# Tuning a minibinder against a Brevibacterium SRPBCC protein

A lone tryptophan on a strand marks this site on an SRPBCC domain-containing protein from Brevibacterium. The rest of the site is mostly helices and loops, faced by a three-helix binder of 67 residues.

Target: MPLNSLQATNSLLRLEWTVAVPPTRTWGLLTEETYLKQWLGKLEQGTVSPEGSFDVDHGDGYKCSSSVLGFATGRTLRYTWKFPDEPTTEVSWELSPVSEGTKLKLDHSGLSDLIDSYRDGWPVHLTYLEAAALGTPLPSTMFWNLHSTFARLSPEK

Starting binder: MKFSKKSEKKIKALKRRIKKGSFTYNDLKDLLKELFKNYPGPISEELIDFVAEIFFEYVKFRFKKKQ

Co-folded model of the target and the binder:
């Protein structure tokens, strides 16, 4: 089971995932345009690079803008996360080698009222990431249907 | 994005089963097959199983204890 843990407390979402490829391959999934379009969205501007900035289109022009705050190749990646109608938040990735591939840790902080939405959304993104890692990417046009399915099947508050 | 009438029916039925603790892996797999019907290319059974396994564990995590 790739999803190892998921904690959503206050304004912090923390997720751990075992990716079935080594850290060098997992780093490519997080940073390279050809892979990002398979699990996160289309890189429209910039690059995921040290002290860089980039925009990712999540569909129909709904773009997330990010500034890179930390970059240690193959180990850690931190950036801001800003959609037009959301406050600026921060995403932090940490990679470590394990016998099955890569332990990928995600921290998404500053979420406030957004935490429920991202709690459902990140597992779908990482399902897409794992499929891309295995060389059999899921259809990008189905992402929002799968996200909506997760949300519909989740407990109500 | 709107679900088809058939998908909507399956989502509602599955949500009831999840709340009652009676949902099955095959119920989720049937829903996923219906959702992927309109994708123009082939989707392998193995890829459907991959998504179903993750969804199944995620739903169990959200409604019971964390894994």

All structures and effects on binding are computed predictions, not measurements. Each variant is built on and compared with the template, the best design so far. Substituted residues are the binder's, and the partners they contact are the target's.

## F50W and I54W

Problem: True or false: F50W with I54W weakens predicted binding.

Solution: True, so the template stays. On helix 3, position 50 trades E130 for T127 and L138, while position 54 loses M1 and W17. Two tryptophans a turn apart may be too bulky, though neither is tested alone.

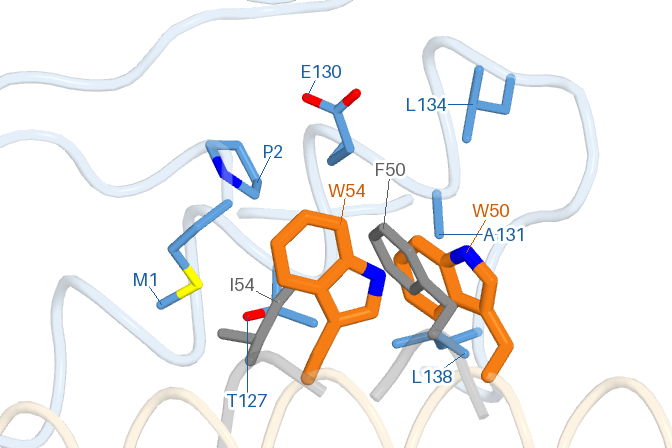
F50W and I54W near target P2, T127 and A131, with old side chains gray, new ones orange and target residues blue. Here and below, any dashes link polar atoms that lie close in one sampled model; the text counts only contacts that most of the models share.

## V59P

Problem: Is V59P worth synthesizing for tighter binding?

Solution: No, it is predicted to bind worse. Position 59 loses L153, and binder F63 loses L153 and S154. Proline lacks a backbone NH and probably distorts helix 3.

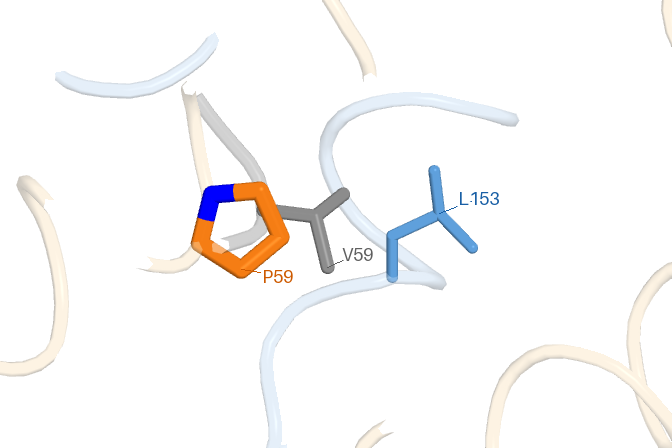
V59P beside target L153.

## F3L and Y58F

Problem: How would affinity compare in a variant differing only by F3L and Y58F?

Solution: Predicted affinity is comparable, and the template stays. Loop position 3 keeps N145 but loses S148. On helix 3, F58 still lies against P123 and F150 but lacks the tyrosine's hydrogen bonds to D120 and the R119 backbone, suggesting these are dispensable.

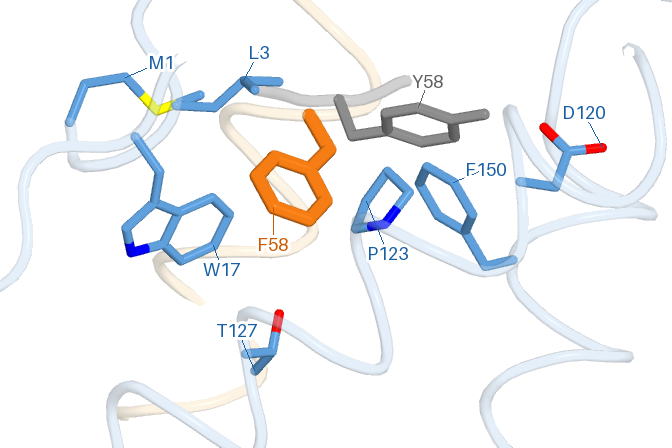
Y58F among target L3, D120, P123 and F150.

## L35M and Y58D

Problem: What's the verdict on L35M with Y58D?

Solution: Unfavorable, with weaker predicted binding. Position 35, on helix 2, shifts from T149 to N145. D58 loses L6, P123 and the hydrogen bonds. Removing the ring and placing an acid near target D120 plausibly hurts, though L35M may contribute.

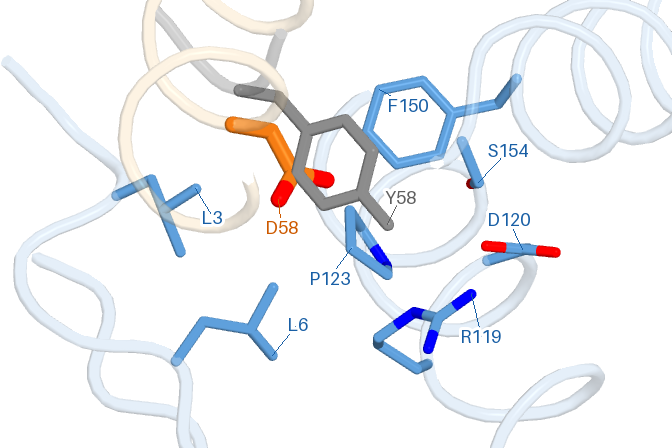
Y58D near target D120, P123 and F150.

## Y39N

Problem: How does Y39N fare against the template?

Solution: About equally in the prediction, so it is not adopted. This loop position keeps P139, adds M142 and hydrogen-bonds to T141. Losses elsewhere, including binder F55's contact with T149, may offset the gains.

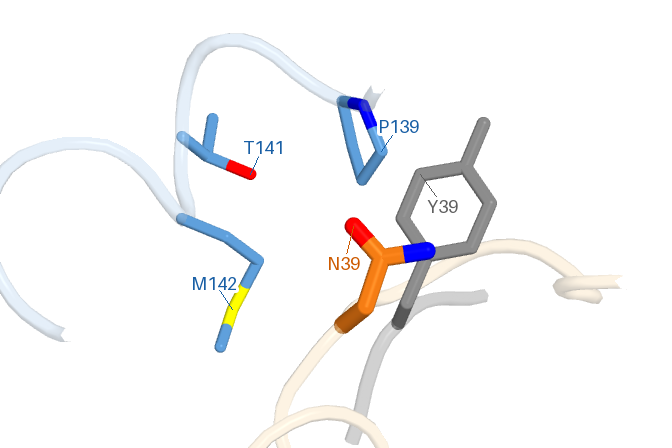
Y39N beside target P139, T141 and M142.

## I11S and I18M

Problem: Could I11S with I18M boost affinity?

Solution: No, the pair is predicted to reduce it. On helix 1, I11 rests against R152, whereas the small, polar serine only grazes L153. M18 keeps its predecessor's contact with L153, so lost packing at 11 is the likelier cause.

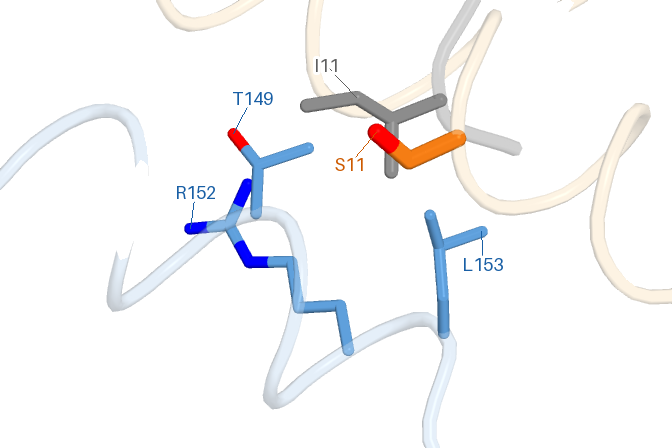
I11S near target R152 and L153.

## K15A

Problem: True or false: K15A makes a weaker binder.

Solution: False; predicted binding barely shifts, and the template stays. Alanine gives up a salt bridge to E156 and a hydrogen bond to the R152 backbone. These helix 1 interactions apparently add little, perhaps because water competes for them.

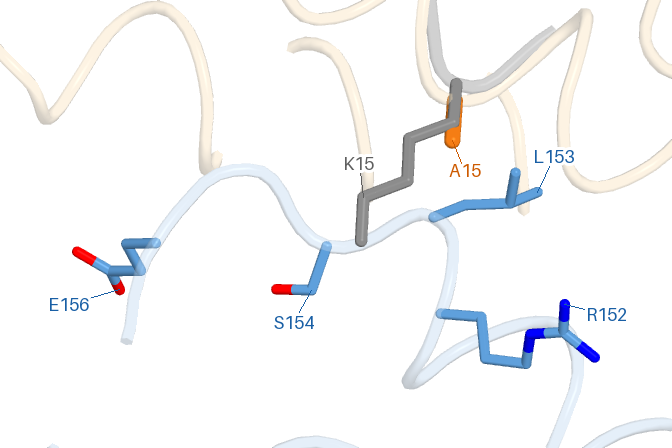
K15A near target R152 and E156.

## I11Y and I18K

Problem: Is a variant with I11Y and I18K worth making?

Solution: No, the model expects worse binding. Y11 touches R152 and L153 and hydrogen-bonds to the R152 backbone. K18 replaces packing against L153 with a hydrogen bond to its backbone. The new bonds may not repay the loss of two hydrophobic isoleucines.

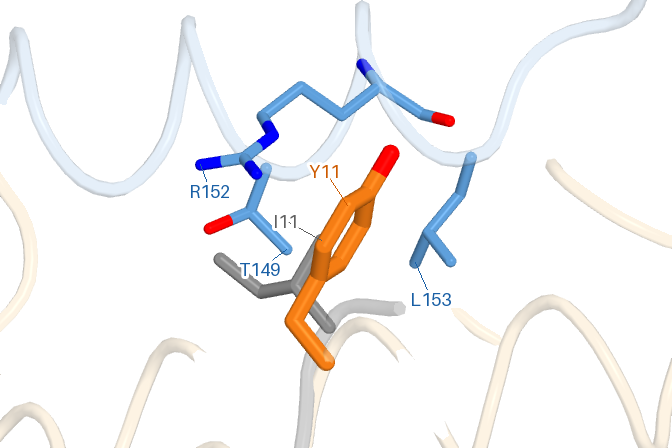
I11Y beside target R152 and L153.

## L32Q

Problem: How would affinity compare with L32Q as the only substitution?

Solution: Predicted affinity is lower. Both side chains merely brush L146, and binder F36 loses P139, which explains little. Glutamine may unsettle the binder's own packing around helix 2.

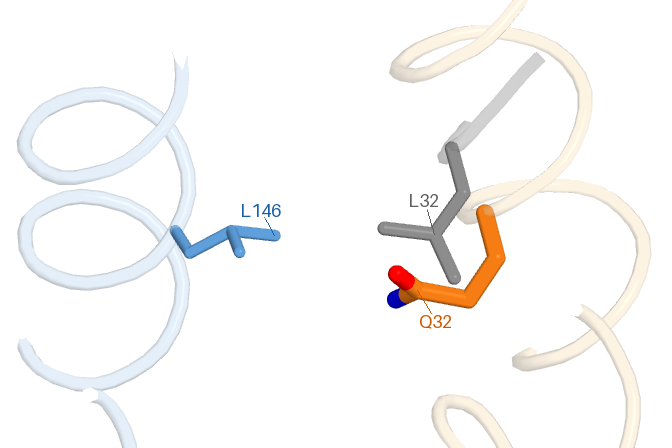
L32Q near target L146.

## K15R and I54L

Problem: What's the verdict on K15R with I54L?

Solution: Neutral; predicted binding is unchanged, as is the template. R15 leans on L153 instead of bonding to R152 and E156. L54, similar in size to isoleucine, loses M1 but keeps P2, W17 and T127.

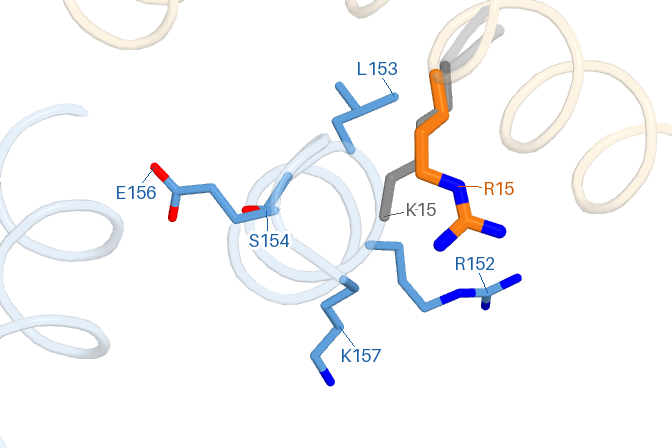
K15R near target R152, L153 and E156.

## I54E

Problem: How does the I54E variant fare?

Solution: About equally in the model, and it is not kept. Glutamate loses M1 but still meets P2, W17 and T127. Its methylenes may supply the packing while its charge stays exposed to water.

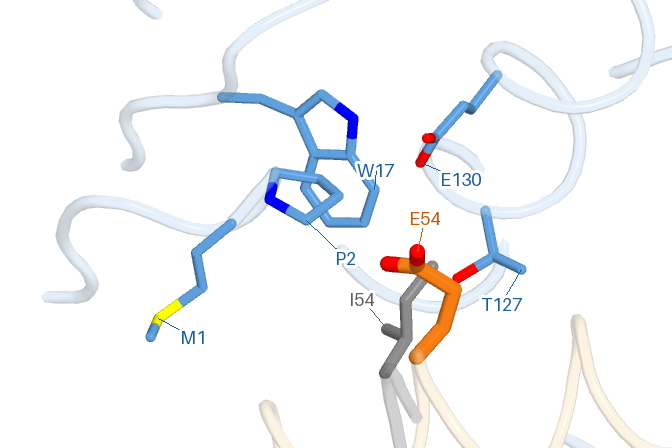
I54E beside target P2, W17 and T127.

## F61I and F63V

Problem: Could F61I with F63V strengthen binding?

Solution: Yes, the pair is predicted to, and it becomes the template. Late in helix 3, position 61 moves from L6 to L3, while V63 gives up L153 and S154 and only skims P155. Binder K65 gains a hydrogen bond to the L6 backbone, and binder K66 reaches P155. Smaller side chains may let the helix end settle differently, but their separate effects are unknown.

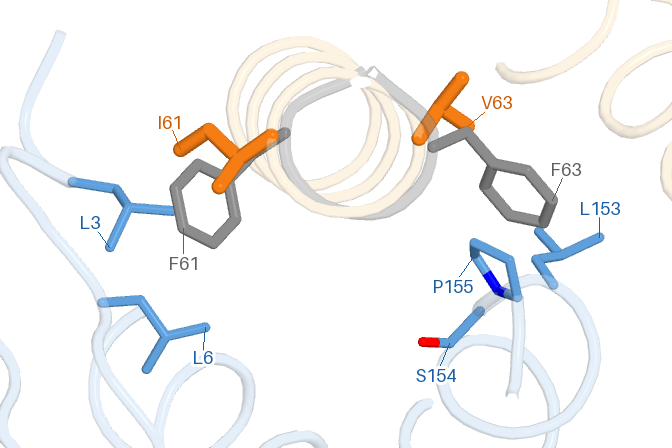
F61I and F63V near target L3, L6, L153 and P155.

## K15V and I54Y

Problem: True or false: K15V with I54Y weakens binding.

Solution: True, predicted binding is far weaker, and the template stays. V15 settles against L153 and Y54 adds E130, but binder F3, I11 and L14 lose S148, R152 and L153 respectively. As with tryptophan, a large ring at 54 may shift the binder. Valine, a poor helix former, could also disturb helix 1.

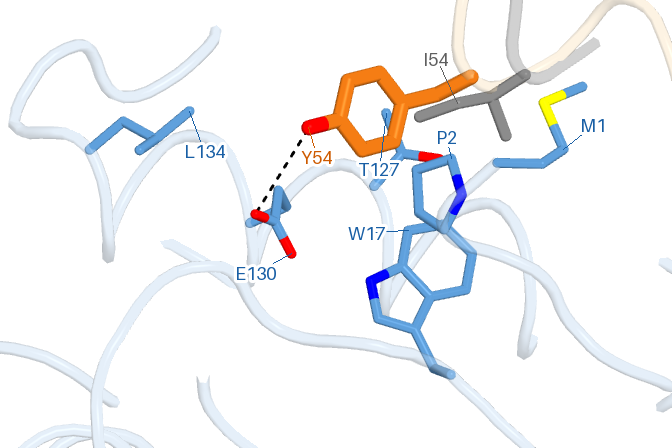
I54Y among target P2, W17, T127 and E130.

## F50L

Problem: Is F50L worth synthesizing?

Solution: Likely yes: predicted binding improves, making this the template. Leucine releases T127 but keeps E130 and A131, and binder R62 regains a salt bridge to D120. A compact side chain seems to fit this target helix better, consistent with the earlier F50W pair.

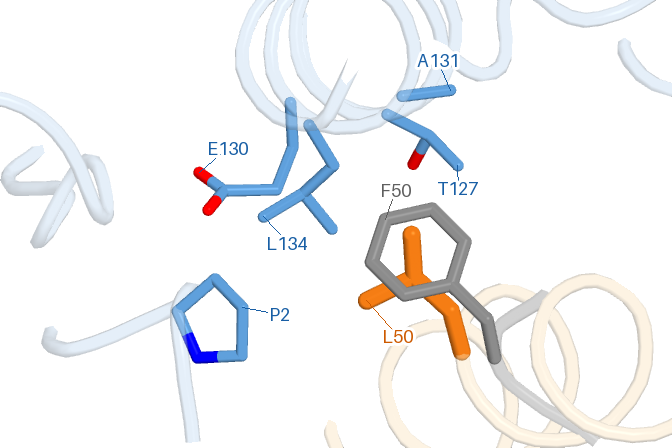
F50L beside target T127, E130 and A131.

## K66L

Problem: How would affinity compare if only K66L is introduced?

Solution: Predicted affinity is roughly unchanged, so lysine stays. Leucine keeps E156 and adds P155, but packing at the probably flexible tip of helix 3 seems to matter little.

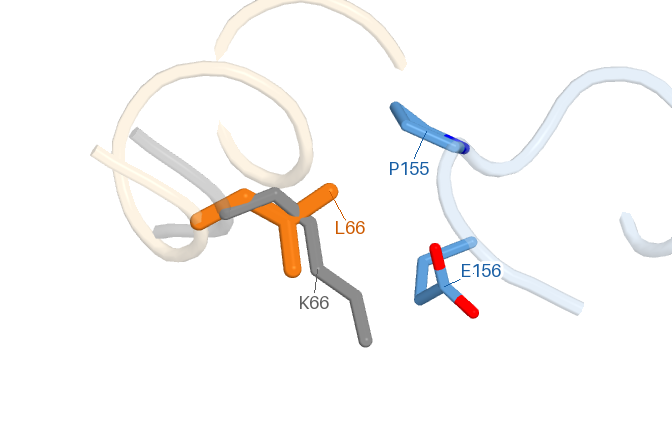
K66L near target P155 and E156.

## L47Q and F55L

Problem: What's the verdict on L47Q with F55L?

Solution: Favorable: predicted binding improves, and both enter the template. Early in helix 3, Q47 keeps L138 and hydrogen-bonds to the backbone of T136 and P137. L55 keeps F150 and trades L146 and T149 for L153. An amide suits exposed loop backbone, but either substitution could drive the gain.

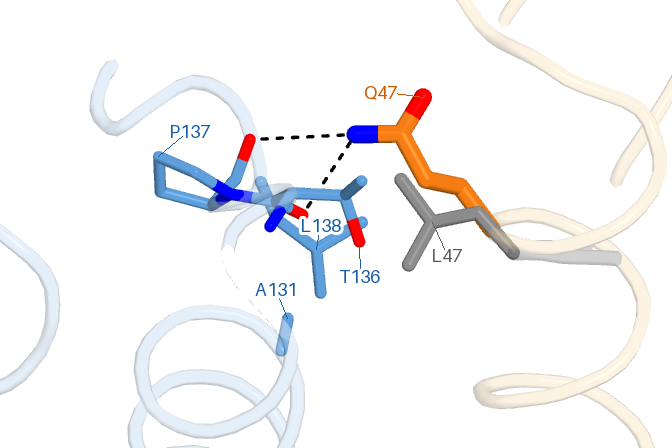
L47Q beside target T136, P137 and L138.

## What this target wants

The best design carries L47Q, F50L, F55L, F61I and F63V. Its predicted binding is far better than the starting binder's, with a confidently modelled interface.

Final binder: MKFSKKSEKKIKALKRRIKKGSFTYNDLKDLLKELFKNYPGPISEEQIDLVAEILFEYVKIRVKKKQ

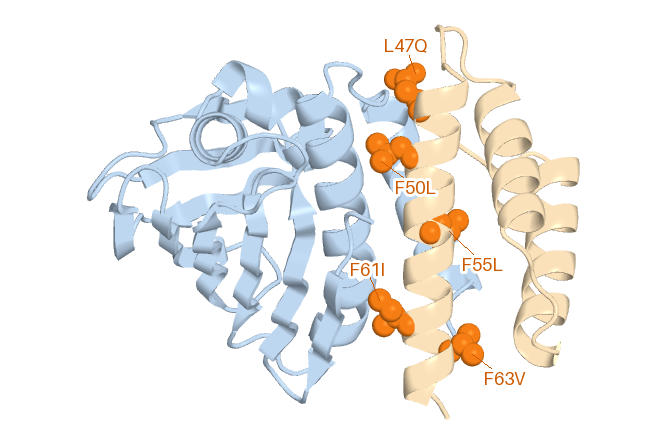
The final complex, target pale blue and binder pale orange, with side chains that differ from the start as orange spheres.

The predictions favor an interface carried by helix 3, with moderately sized aliphatic side chains: leucine at 50 against E130 and A131, isoleucine or leucine at 54 against W17 (glutamate is also tolerated), and leucine at 55 against F150 and L153. They favor glutamine at 47 for the target's loop backbone, an aromatic ring at 58 against P123 and F150, and isoleucine and valine at 61 and 63. Several of these preferences rest on paired substitutions.

In support, binder I11 and I18 provide hydrophobic packing against R152 and L153, and binder F36 covers P139, M142 and L146. Binder positions 39 and 66 look tolerant, and 15 accepts alanine or arginine.

The predictions disfavor proline at 59 and glutamine at 32. On paired evidence, they also disfavor tryptophan at 50, large rings at 54, aspartate at 58 and replacing both isoleucines at 11 and 18.